# Side-chain substitutions in an antibody Fv against xanthine-guanine phosphoribosyltransferase

The target is xanthine-guanine phosphoribosyltransferase from Agrobacterium fabrum.

Target sequence: MSLPDKAFPVSWDQFHRDARALAWRLAGLDKEFRAIVCITRGGLVPAAIISRELNIRMIDTVCIATRHDYVNQGDTVLLKGVAPELTTDAGEGVLVVDDLTDTGKTALEVREMLPRAHFACVYAKPKGVPTIDTFVTEVSQDTWIYFPWDMGFTYQEPIAKGSRG

Starting Fv, numbered sequentially along each chain: VH: EVQLQQSGPELVKPGASVKMSCKASGYTFTDSAFNWVKQSHGKSLEWIGRIDARNGKTFYNQKFKGKATLTVDKSSRTAHMELRSLTSADSALYFCVRNPYYLLTGLHYWGQGTTVTVSS VL: DILLTQSPAILSVSPGERVSFSCRASQSIKIVLHWYQQRTNGSPRLVIKYALFLESGIPSRFSGSGSGTDFTLSINSVESEDIADYYCQQGYDYPVTFGGGTKLEIK

All structures and outcomes described here are computed predictions, and none has been measured in an experiment.

## 1. VH L103F and VL D93T

What happens when VH L103F in CDR-H3 is combined with VL D93T in CDR-L3?

Result: The modelled interaction gets much stronger, and this candidate becomes the parent sequence. VH L103 packs against target E112, whereas the larger phenylalanine also reaches E109 on the same helix. Nearby, VH Y102 gains packing on target M113, and VH T105 gains backbone and side-chain hydrogen bonds to E112. VL T93 gives up the aspartate's salt bridge to target R116 and only grazes that residue. A closer fit along the helix may explain the gain, but neither substitution can be credited alone.

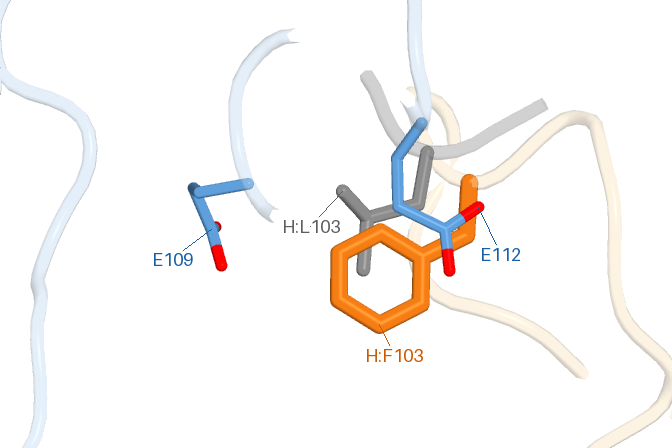
VH L103F is shown beside target E109 and E112, with the old side chain gray, the new one orange and target residues blue. Here and below, any dashes link polar atoms that lie close in one sampled model; the discussion ignores those that don't recur across predictions.

## 2. VH F103W and VL F53L

How does the design respond to a larger ring, VH F103W, together with VL F53L in CDR-L2?

Result: The modelled interaction becomes much weaker, so the parent sequence stays. VH W103 keeps target E112 but loses E109, and VL L53 keeps target L108 but loses T131. VL I31 picks up packing on L108, while hydrogen bonds disappear between the VH T105 backbone and target E112, and between VL K30 and the target A117 backbone. Tryptophan may fit poorly, leucine may cover too little surface, or both.

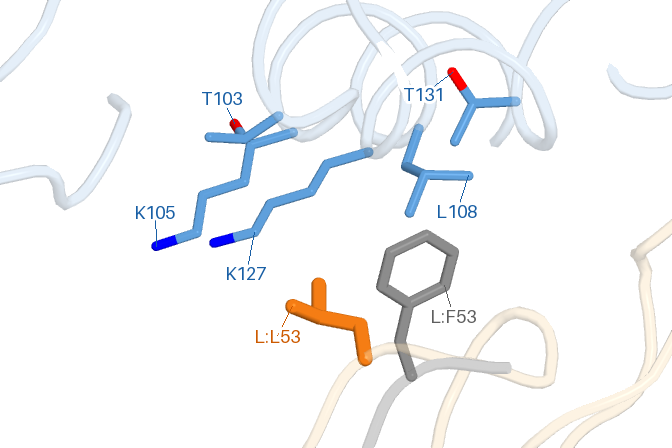
VL F53L is shown with target T103, K105, L108, K127 and T131.

## 3. VH L104I

Does it matter if a CDR-H3 leucine becomes its isomer, as in VH L104I?

Result: It does: the modelled interaction gets much weaker, and the substitution is dropped. VH L104 packs on target M113, and its backbone hydrogen-bonds to the backbone and side chain of target E112. Isoleucine loses all of this and rests on target P115 instead. Because it branches at the beta carbon, right beside the main chain, it may hinder the loop shape that those bonds require.

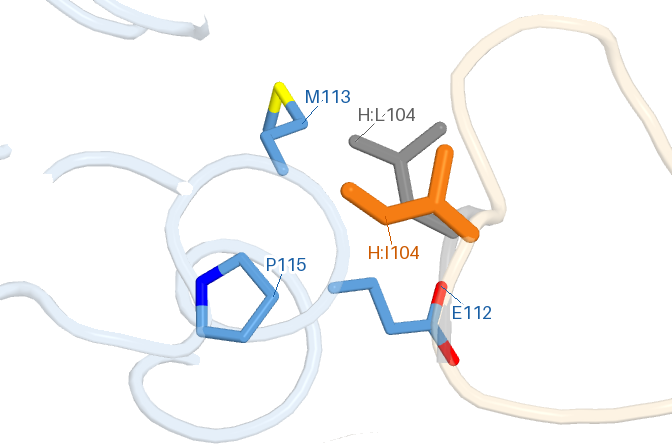
VH L104I is shown with target E112, M113 and P115.

## 4. VH L104W

What about a large aromatic side chain at the same position, VH L104W?

Result: This time the modelled interaction gets stronger, and W104 enters the parent sequence. The backbone hydrogen bonds to target E112 survive, although the packing on M113 goes. Tryptophan, like leucine, is unbranched at the beta carbon, which fits the idea that backbone geometry matters here. The contacts do not explain why it outperforms leucine.

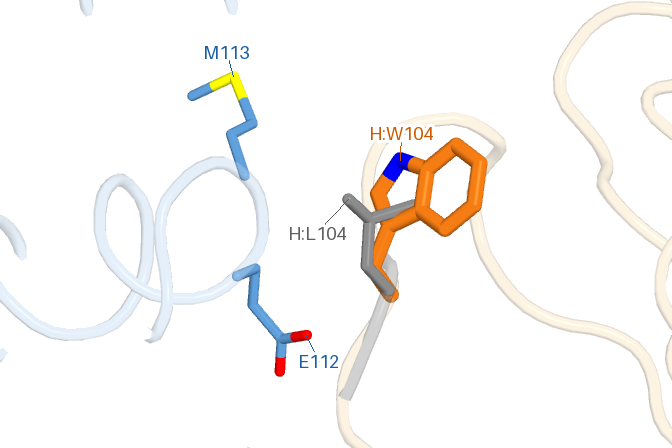
VH L104W is shown with target E112 and M113.

## 5. VH unchanged, VL Y92L

Can leucine stand in for a CDR-L3 tyrosine through VL Y92L?

Result: The modelled interaction gets weaker, and the parent sequence keeps Y92. Either side chain packs on P115 and R116 in a target loop, so the visible losses lie elsewhere. VL K30 loses its salt bridge to target D133 and its hydrogen bond to the A117 backbone, and VH Y102 loses a hydrogen bond to target E109. The broad tyrosine ring may help seat the Fv so that other residues reach their partners.

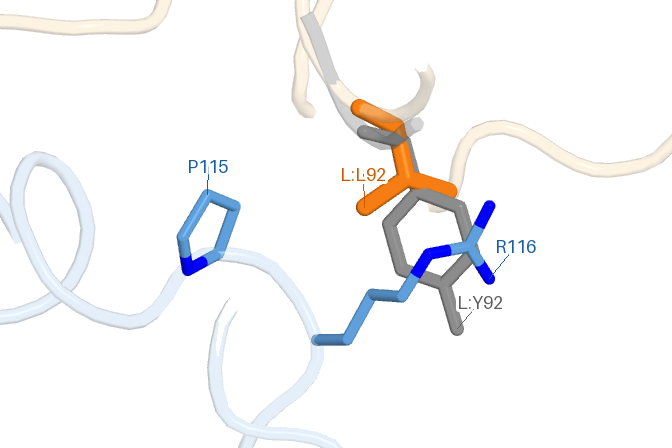
VL Y92L is shown with target P115 and R116.

## 6. VL Y50L

How does the same exchange fare in CDR-L2, as VL Y50L?

Result: A much weaker modelled interaction follows, and the candidate is set aside. VL Y50 lies against target L108, R111 and E112 and hydrogen-bonds to E112. Leucine still touches L108 and E112, but it loses R111 and has no hydroxyl to offer. The backbones of VH W104 and T105 also lose hydrogen bonds to E112, and VH Y102 loses its bond to target E109, though VL I31 gains packing on R111. Tyrosine probably suits this helix because it supplies both a flat surface and a donor for the glutamate.

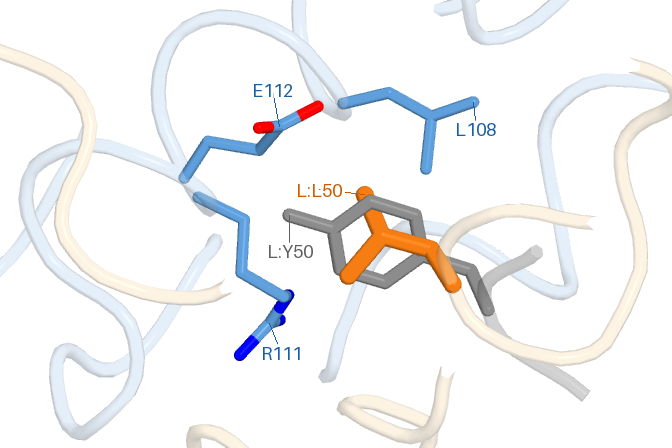
VL Y50L is shown with target L108, R111 and E112.

## 7. VH F103K

What follows when VH F103K replaces an aromatic ring with a positive charge?

Result: The modelled interaction gets stronger, and K103 is carried into the parent sequence. Phenylalanine packs on target E109 and E112, whereas lysine forms a salt bridge with E109 and still packs on E112. Its long hydrocarbon stem and charged tip appear well matched to this acidic stretch of helix. The gain comes despite the loss of a hydrogen bond that VL T93 makes to target R116 in the previous parent.

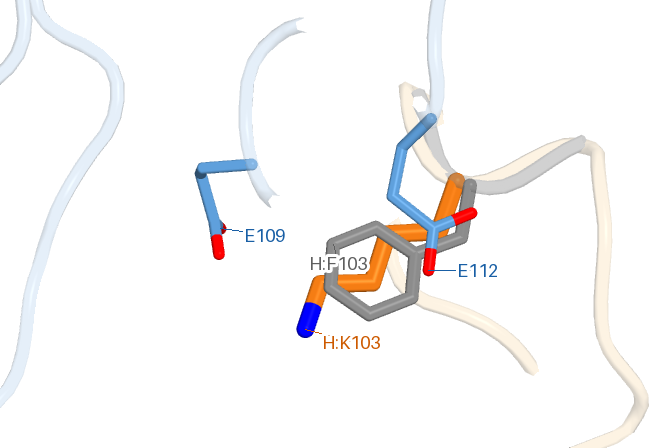
VH F103K is shown with target E109 and E112.

## 8. VL L52A

What is the effect of trimming a CDR-L2 side chain to a methyl group with VL L52A?

Result: The modelled interaction is about the same, and the parent sequence retains L52. Leucine packs on target P130, while alanine makes no persistent contact with the target. That packing seems to contribute little, a reminder that a residue can touch the target without being important.

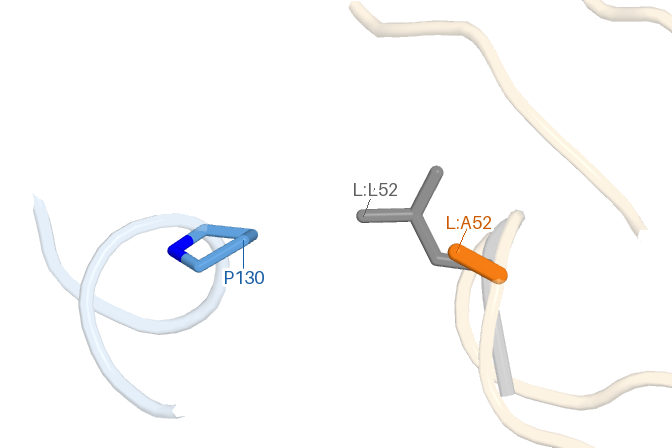
VL L52A is shown with target P130.

## 9. VH T105S

How much does a single methyl group in CDR-H3 matter when VH T105S removes it?

Result: The modelled interaction gets much weaker, so T105 stays. Threonine hydrogen-bonds to target E112 through its backbone and side chain, and packs on E112 and P115. Serine keeps the backbone bond and the E112 packing but loses the side-chain bond and P115. VL V32 also loses P115, and a new hydrogen bond from VH H108 to E112 does not make up the difference. The methyl probably fills space beside the proline while orienting the hydroxyl.

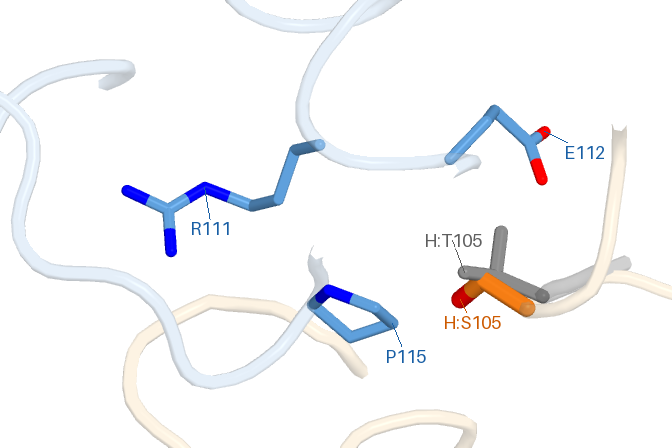
VH T105S is shown with target R111, E112 and P115.

## 10. VH T105I

And if VH T105I keeps the branched shape but replaces the hydroxyl with hydrocarbon?

Result: Again the modelled interaction is much weaker, and the parent sequence is unchanged. Isoleucine preserves the backbone bond to target E112 and the packing on E112 and P115, but its side chain cannot hydrogen-bond. VH Y102 also loses its bond to target E109. Taken with serine, this suggests that the position needs both the hydroxyl and the compact branch of threonine.

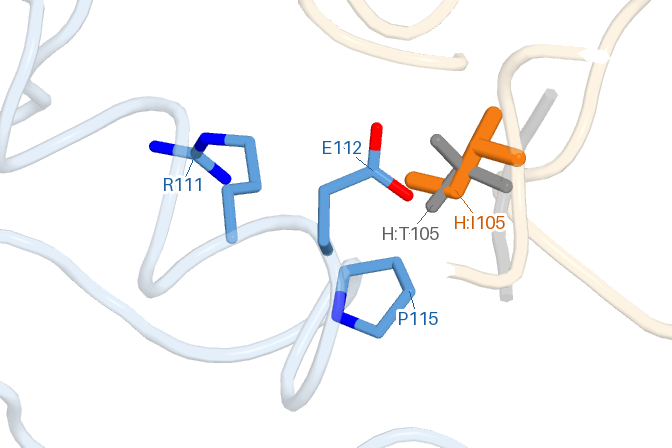
VH T105I is shown with target R111, E112 and P115.

## 11. VH G106E

What does VH G106E do by giving a CDR-H3 glycine an acidic side chain?

Result: There is little change in the modelled interaction, and the substitution is not kept. Glycine only brushes target E112. Glutamate packs against it and adds a backbone hydrogen bond, and VL T93 regains its bond to target R116. However, VH E106 also puts a negative charge close to that of E112, and the repulsion may cancel these gains.

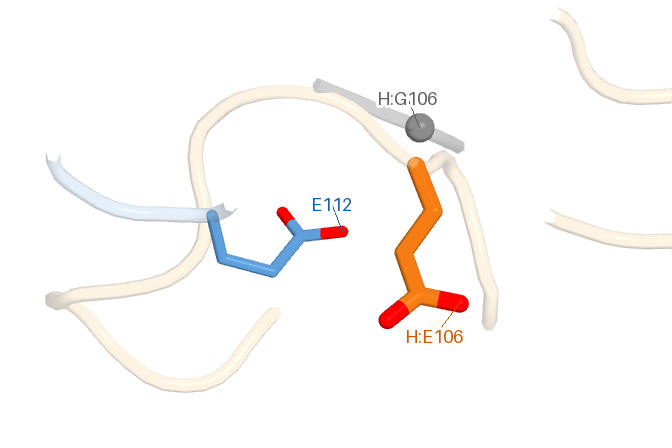
VH G106E is shown with target E112.

## 12. VH Y102W

How does one aromatic residue compare with another in CDR-H3, with VH Y102W?

Result: The modelled interaction holds roughly steady, and Y102 remains in the parent sequence. Tyrosine packs on target L78, in a strand, and on E109 and M113, and it hydrogen-bonds to E109. Tryptophan keeps L78 and M113 but lets go of E109. Covering the hydrophobic pair may be the main role here, with the bond to E109 replaceable or dispensable.

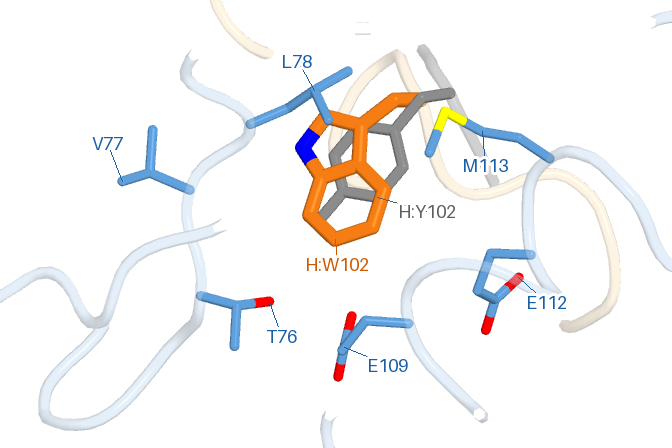
VH Y102W is shown with target T76, V77, L78, E109, E112 and M113.

## 13. VH K103L

What if VH K103L restores the starting residue in the present parent sequence?

Result: The modelled interaction gets much weaker, and K103 is retained. Lysine makes a salt bridge to target E109 and packs on E112, while the leucine candidate has no reliably predicted pose, so its contacts cannot be read. Losing the charge pair is a plausible cause. Yet leucine does pack on E112 in the starting design, so its effect probably depends on the other substitutions as well.

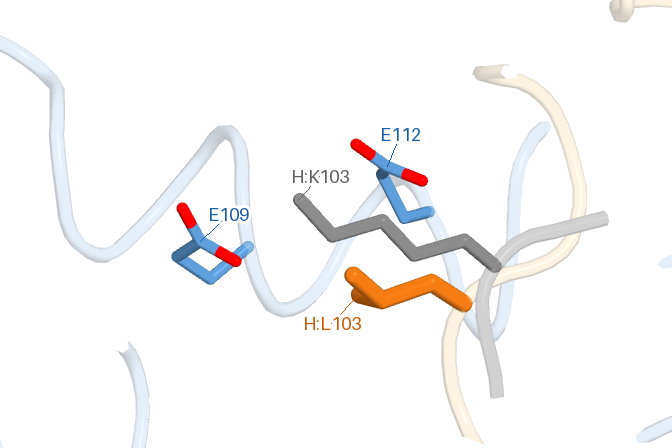
VH K103L is shown with target E109 and E112.

## 14. VH W104N

What happens when VH W104N exchanges the bulky ring for a small polar amide?

Result: The modelled interaction is essentially unchanged, and the parent sequence keeps W104. Asparagine preserves the backbone hydrogen bonds to target E112, and VL K30 gains packing on target D133. A large ring therefore seems unnecessary. Leucine, tryptophan and asparagine all maintain these bonds, and only the beta-branched isoleucine loses them.

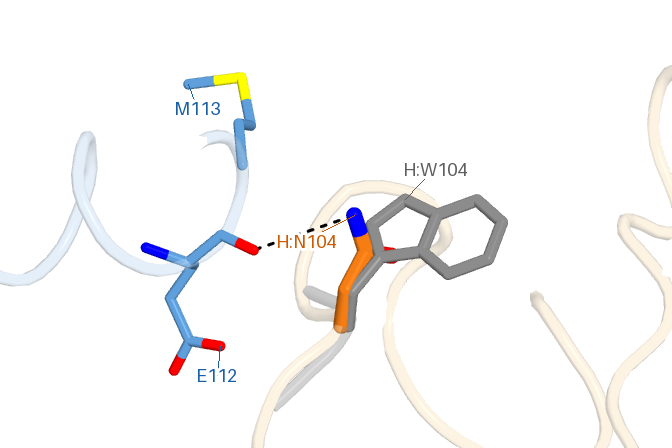
VH W104N is shown with target E112 and M113.

## The best design

The best design is candidate 7, which differs from the start by VH L103K, VH L104W and VL D93T. Its modelled interaction is much stronger than that of the starting Fv, and its interface is predicted with confidence.

Final sequence: VH: EVQLQQSGPELVKPGASVKMSCKASGYTFTDSAFNWVKQSHGKSLEWIGRIDARNGKTFYNQKFKGKATLTVDKSSRTAHMELRSLTSADSALYFCVRNPYYKWTGLHYWGQGTTVTVSS VL: DILLTQSPAILSVSPGERVSFSCRASQSIKIVLHWYQQRTNGSPRLVIKYALFLESGIPSRFSGSGSGTDFTLSINSVESEDIADYYCQQGYTYPVTFGGGTKLEIK

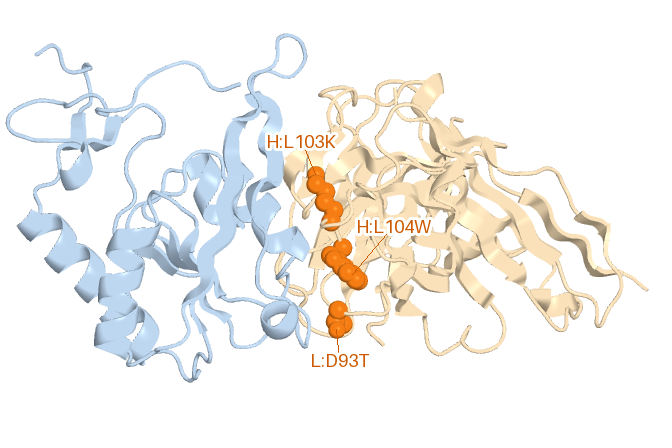
The whole final complex is shown with the target pale blue, the binder pale orange and the side chains that differ from the start as orange spheres.

## What this target wants from a binder

The predictions favor a binder organized around the target helix from L108 to M113, above all E112. That glutamate is held by the VH 104 backbone, by VH T105 and by VL Y50. Threonine at VH 105 and tyrosine at VL 50 each combine packing with a hydroxyl, while VH 104 does best with tryptophan or asparagine. At VH 103, the preferred residue is lysine, paired with target E109.

Around this core, the predictions favor an aromatic residue at VH 102 over target L78 and M113, and tyrosine at VL 92 against target P115 and R116. VL F53 and K30 are sensible to keep, though neither is tested alone. VL 52 tolerates alanine, and the design can do without the salt bridge from VL 93.

The predictions disfavor isoleucine at VH 104, serine or isoleucine at VH 105, leucine at VL 50 or 92, a return to leucine at VH 103, and VH W103 combined with VL L53. An acidic residue at VH 106, beside target E112, brings no predicted benefit.